The target is the hydrogenase nickel incorporation protein HypA from the Terrabacteria group.

Target sequence: MHEAGLARDLISKAEDLAIADGARRVTAVTVRIGALANVTGEHLREHFAEEAKGTLAEGAVVEVVQGPDGEGALSDPYSMDLLLVGIEVEEGG

Starting minibinder sequence: MPKLRLYLRDDRIVPSLELDGRPLDGFGAPVEVPRDPAERRRLVRAAIAEARRRAAALGLPLRVVYIPARPERLR

Here is the predicted structure of the unmutated complex.
Amino acid sequence: MHEAGLARDLISKAEDLAIADGARRVTAVTVRIGALANVTGEHLREHFAEEAKGTLAEGAVVEVVQGPDGEGALSDPYSMDLLLVGIEVEEGG
Amino acid sequence: MPKLRLYLRDDRIVPSLELDGRPLDGFGAPVEVPRDPAERRRLVRAAIAEARRRAAALGLPLRVVYIPARPERLR
């Protein structure tokens, strides 16, 4: 289950940053999906929602940015990859 | 729902604070990025502390958005 492993890695990275910052929770993560990565945003979101239960990222929105397709995918050095491009955290009041 | 977002871009400490997607005046002049990682952390913490103060004054939640200079590949 490749998407479950990607979701766990994403959550781990987001939690590490949130804990270092002292944040209360992760509210969004932004992932760029390469056109040749053979992963859909829909499947990533499904796995993320399940894997995030009980973590600081529970309920976080997964924002997806699609990498270039067609001829652009051939020029994209990350066309087979998923990239973490940003996270959003909620600071405690 | 209104919220404050503080954007922290890793390749330059240029904090920006937005309310409903609109930049707020008077928050953070651009800061030259220190070479020392500890000084960078202190500047980031100071920006977050000021954003928290403004969020509390407005009664709004604060979100902090971290944008790395180089996107990290997931495995």

All structures and effects on binding described here are computed rather than measured, and may not hold in an experiment.

The first candidate carries the binder swap L74Y and is predicted to bind much more weakly than the starting design, which serves as the baseline. L74 lies in a loop, resting against target L10, V31 and L82 and forming a backbone hydrogen bond with L82. With tyrosine, no reliable binding position emerges, suggesting that this nonpolar patch cannot accommodate a larger ring with a polar tip.

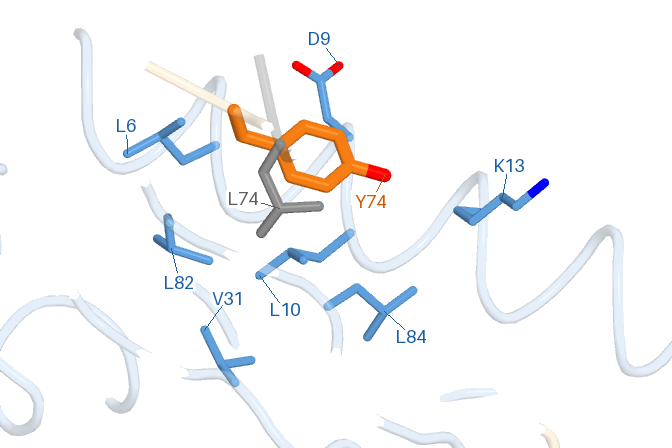
L74Y is shown with target residues including L10, V31 and L82, with the old side chain gray, the new one orange and the target blue. Here and below, any dashes link polar atoms that lie close in one sampled model; the text goes by what most predictions agree on, which may be fewer bonds.

With R5Y, in the binder's first strand, predicted affinity falls. R5 forms a salt bridge with target E88 that a neutral tyrosine cannot reproduce. That loss may contribute, although the new complex is too uncertain to inspect.

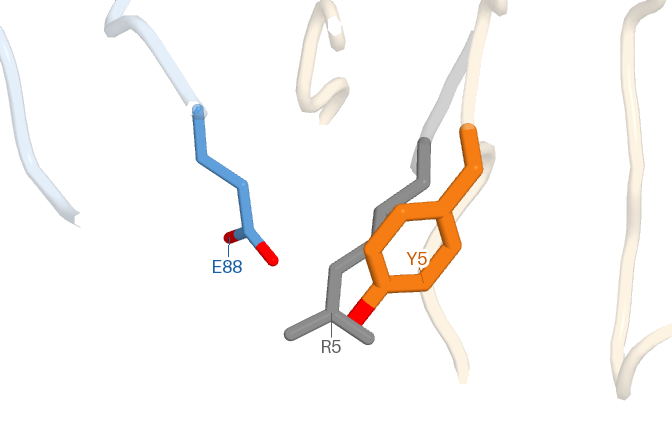
R5Y is shown beside target E88.

Y66R, in the third strand, leaves predicted affinity about the same. Y66 touches target L17, D21 and I87 and hydrogen-bonds to D21. Arginine keeps the backbone bond to I87 and forms salt bridges with target D21 and E91, but binder R5 and R52 lose theirs. The gains and losses appear to cancel, and the swap is not kept.

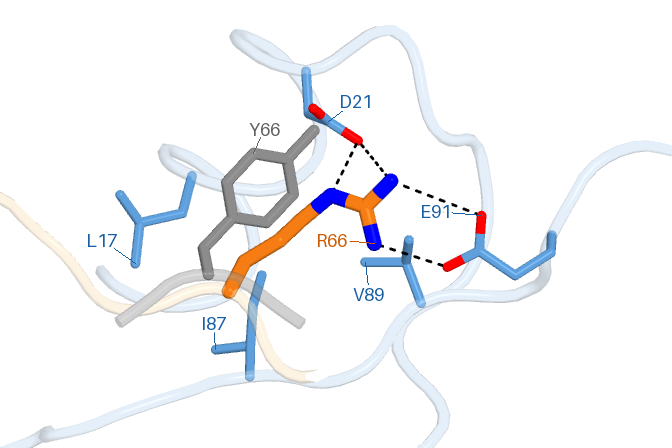
Y66R is shown among target L17, D21, I87, V89 and E91.

The calculation disfavors P68L. The proline sits just past the third strand, against target V85, and the leucine candidate cannot be placed with confidence. Proline's rigid ring may help set the path of the following loop.

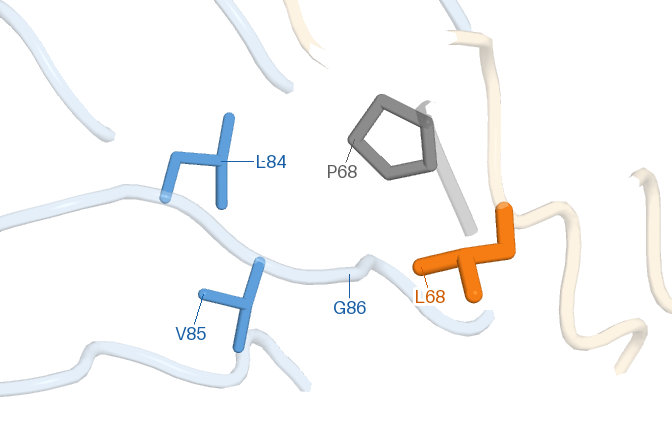
P68L is overlaid on the earlier design's pose near target L84, V85 and G86.

The modelled interface deteriorates sharply with I67P. Binder I67 only grazes target V85, but it adjoins Y66, whose backbone pairs with the target. Proline lacks an amide hydrogen and fits poorly in strands, so a distorted backbone could explain why no dependable complex is found.

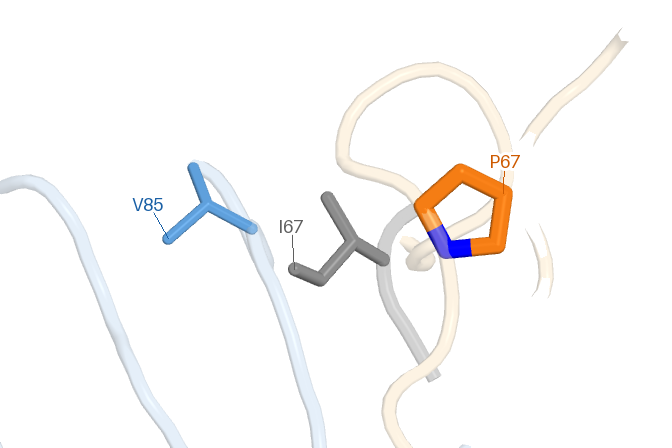
I67P is overlaid on the earlier design's pose beside target V85.

L62E is strongly disfavored. L62, also in the third strand, lies against target E91 and shares a backbone hydrogen bond with it. Glutamate would put one negative charge beside another, a plausible reason that this candidate has no well-defined binding mode.

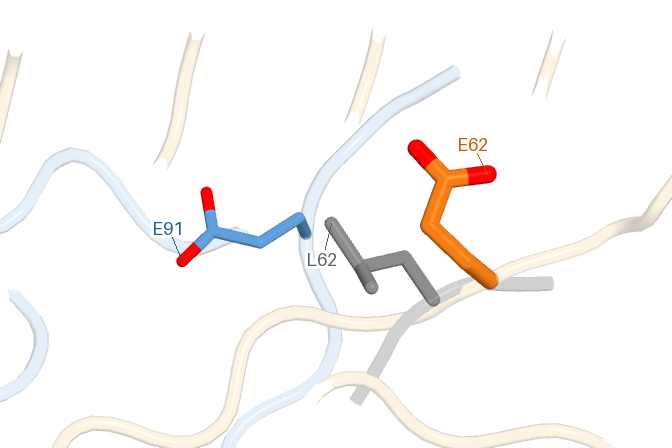
L62E is overlaid on the earlier design's pose beside target E91.

With Y66F, predicted affinity rises greatly, and this candidate becomes the baseline. Removing the hydroxyl costs the hydrogen bond to target D21, but the ring keeps its other contacts and adds target A18, A23 and V89. D21 meanwhile gains a salt bridge with binder R40 and contacts with binder L8 and R41. Binder R5 loses its bridge to target E88, and binder V64 its contact with E91. A wholly nonpolar ring seems to settle better between the target's helix and strand, leaving other residues to engage D21.

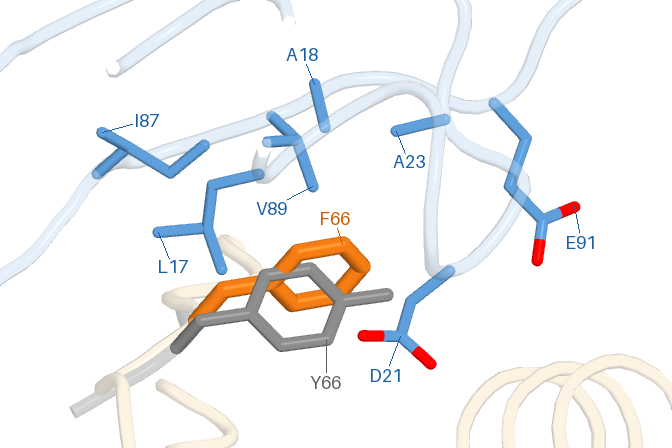
Y66F is shown with target residues including L17, A18, D21, A23, I87 and V89.

The L24I candidate is predicted to bind far more weakly than the new baseline. Neither side chain at this binder loop position makes lasting contact with the target. Binder L8 loses touch with target D21, but the contacts do not explain so large an effect.

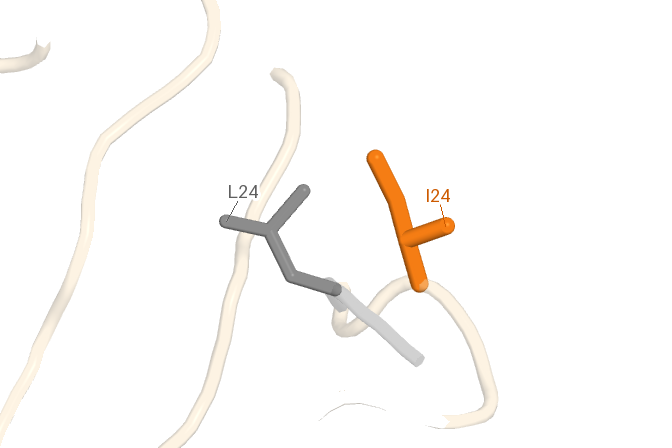
L24I is shown with the old binder overlaid on the new pose and no target residue near enough to draw.

P71A makes the modelled interface deteriorate markedly. Alanine still touches target L83, as the loop proline does, but binder L8, R40 and R41 all disengage from target D21. The return of the salt bridge from binder R5 to target E88 does not compensate. Proline may matter here chiefly by restraining the loop.

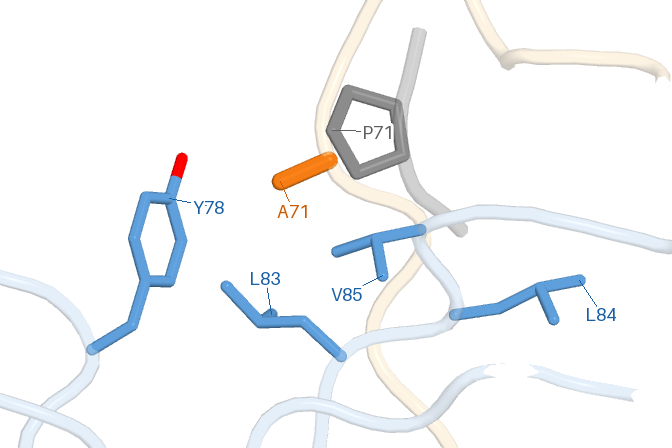
P71A is shown with target Y78, L83, L84 and V85.

Predicted affinity falls steeply with F66E. The backbone bond to target I87 survives, but the ring's packing disappears, as do the contacts of binder L8, R40 and R41 with target D21. Glutamate also sits close to D21, probably adding repulsion to the loss of nonpolar contact.

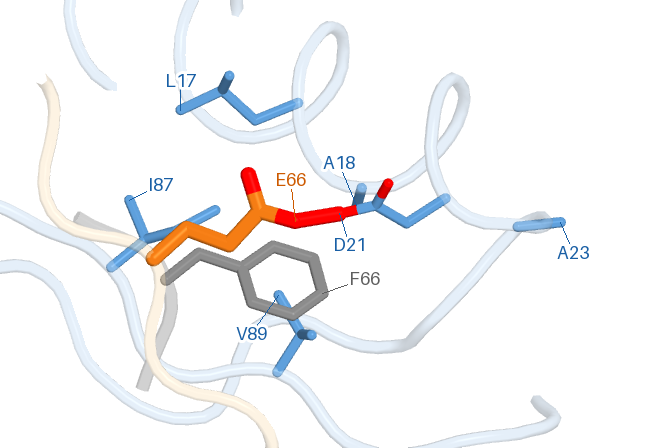
F66E is shown among target L17, A18, D21, A23, I87 and V89.

R40Y, in the binder's first helix, is heavily disfavored by the calculation. Arginine forms a salt bridge with target D21, whereas tyrosine finds no stable partner on the target, and neighboring binder R41 also loses D21. The charge pair likely holds this part of the helix at the interface.

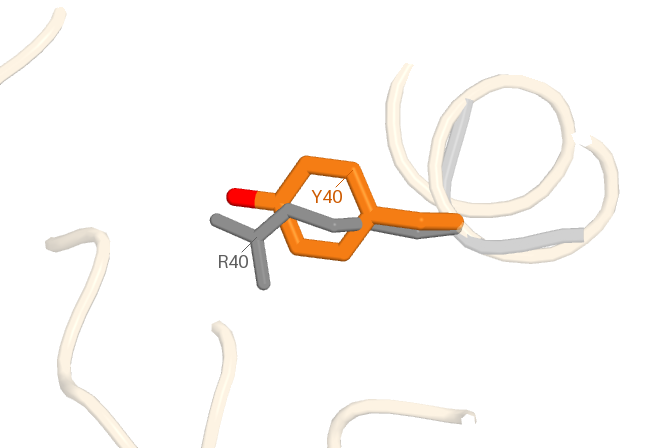
R40Y is shown with the old binder overlaid on the new pose and no target residue within drawing range.

For P68Y, the prediction is much weaker binding. In the baseline, P68 fits against target L17 and V85, while the tyrosine candidate yields no trustworthy complex. As with leucine, added bulk or lost backbone rigidity could be responsible.

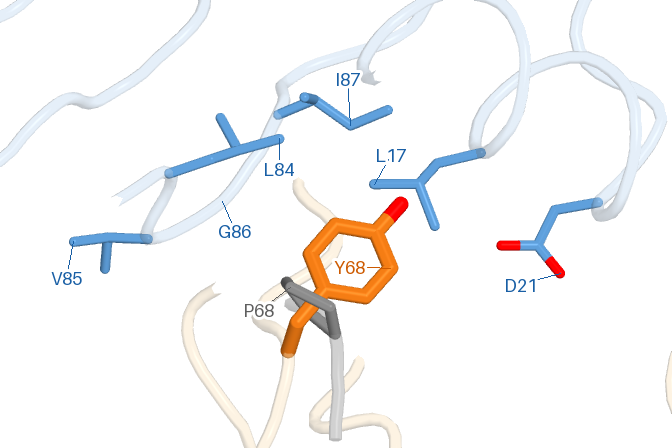
P68Y is shown with target residues including L17, D21 and V85.

With F66K, the modelled interface deteriorates. Lysine retains contact with target I87 and V89, forms a salt bridge with D21 and hydrogen-bonds to the backbone of A18, but no longer reaches L17 or A23. A positive charge appears better tolerated here than a negative one, yet these polar bonds do not seem to replace the packing of phenylalanine.

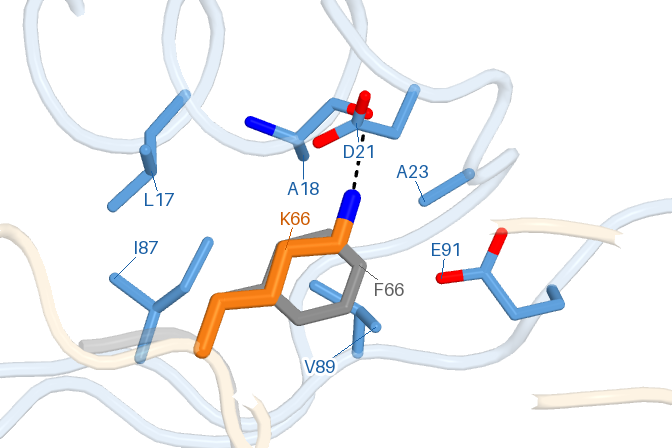
F66K is shown with target residues including A18, D21, I87 and V89.

V64D brings a large fall in predicted affinity. V64, in the third strand, meets target V89 through both packing and a backbone hydrogen bond, whereas the aspartate candidate's placement is unresolved. Aspartate is a poor strand former and would bring negative charge near target E88 and E90, and either could interfere with pairing.

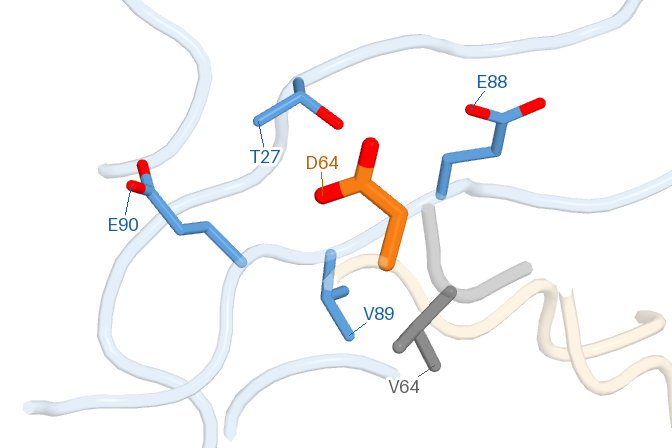
V64D is shown with target T27, E88, V89 and E90.

At the same position, V64S is strongly disfavored. The binder shifts, and serine hydrogen-bonds to target E88 instead of pairing with V89, while binder L8, R40 and R41 lose target D21. Together, the two swaps suggest that a nonpolar, strand-favoring side chain keeps the strands aligned.

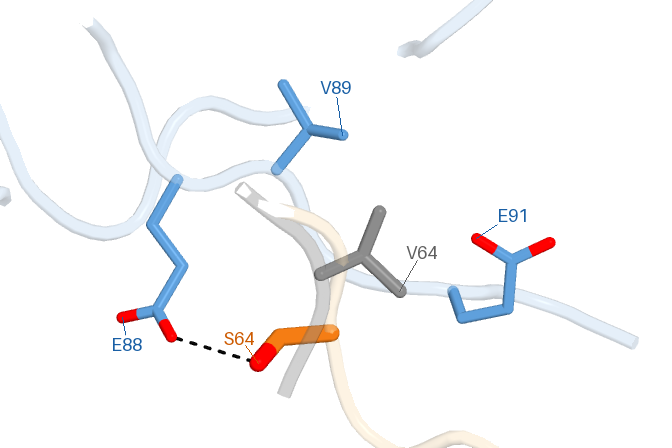
V64S is shown with target E88, V89 and E91.

Predicted affinity drops sharply with P68V. No convincing complex forms in the model once valine replaces the proline that touches target L17 and V85. Since valine is close to proline in size, the results at this position point more toward the ring's shape and backbone constraint than toward bulk alone.

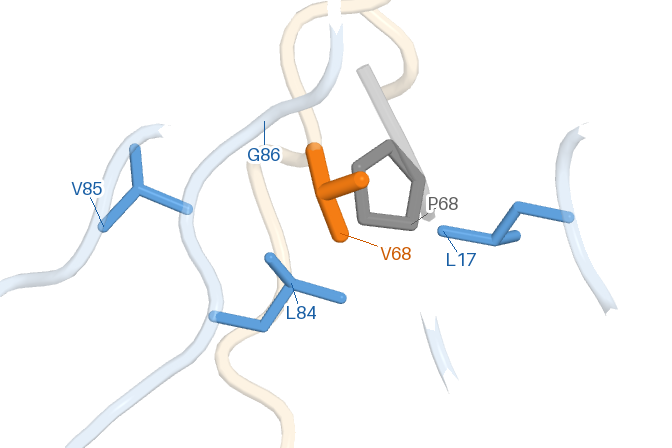
P68V is shown with target L17, L84, V85 and G86.

The loop swap R73Y is predicted to bind much more weakly. R73 lies along target Y78, D81 and L83 and forms a salt bridge with D81. Tyrosine still touches D81 and L83 but loses Y78 and the bridge, which suggests that packing alone is insufficient here.

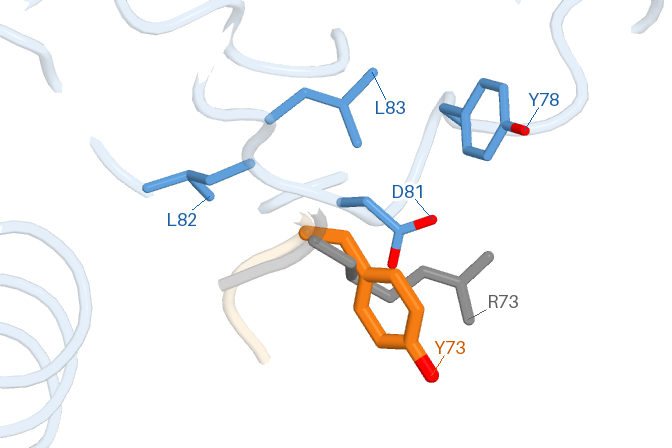
R73Y is shown with target Y78, D81, L82 and L83.

With E72I, in the same loop, the modelled interface improves, and the swap is kept. In the baseline, E72 touches target K13 but lacks the salt bridge it makes in the starting design. Isoleucine preserves that contact and the backbone bond to target L84, and adds packing against L84, although binder F66 loses target L17. A nonpolar side chain probably suits the surface formed by L84 and the hydrocarbon stem of K13.

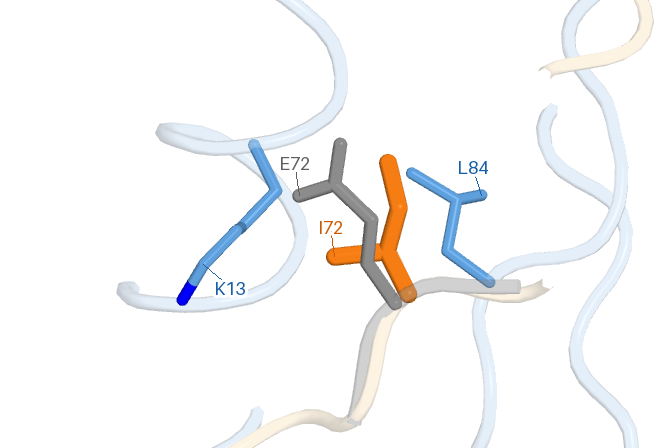
E72I is shown with target K13 and L84.

The best design overall carries Y66F+E72I and is predicted to bind far more tightly than the start, with a confidently modelled interface.

Final sequence: MPKLRLYLRDDRIVPSLELDGRPLDGFGAPVEVPRDPAERRRLVRAAIAEARRRAAALGLPLRVVFIPARPIRLR

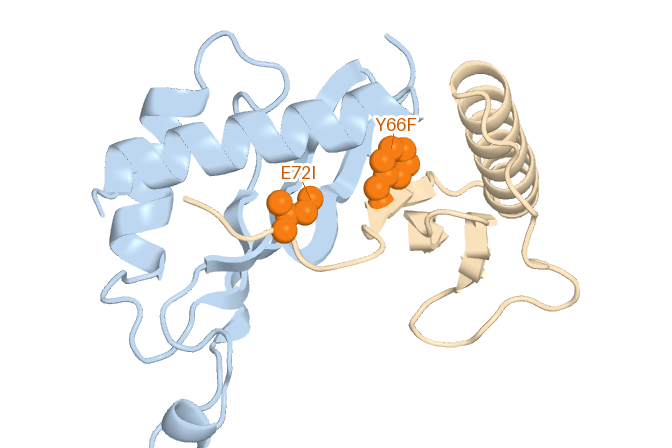
The whole final complex is shown with the target pale blue, the binder pale orange and the Y66F+E72I side chains as orange spheres.

The predictions favor a binder that pairs its backbone with the target's strand, through binder positions 64, 66, 72 and 74 opposite target V89, I87, L84 and L82. Among the side chains tried, each of these positions does best with a nonpolar one: valine at 64, phenylalanine at 66, isoleucine at 72 and leucine at 74. Around them, the calculation favors arginines at 40 and 73 to pair with target D21 and D81, and prolines at 68 and 71, probably to hold the loop's shape.

The same predictions argue against acidic residues at binder positions 62, 64 and 66, close to the target's own acidic groups, and against serine at 64, proline at 67 or tyrosine in place of L74 or the arginines at 5, 40 and 73. They also favor keeping binder L24, although it lies away from the interface. At position 66, close nonpolar packing is favored over a side-chain hydrogen bond or salt bridge to target D21.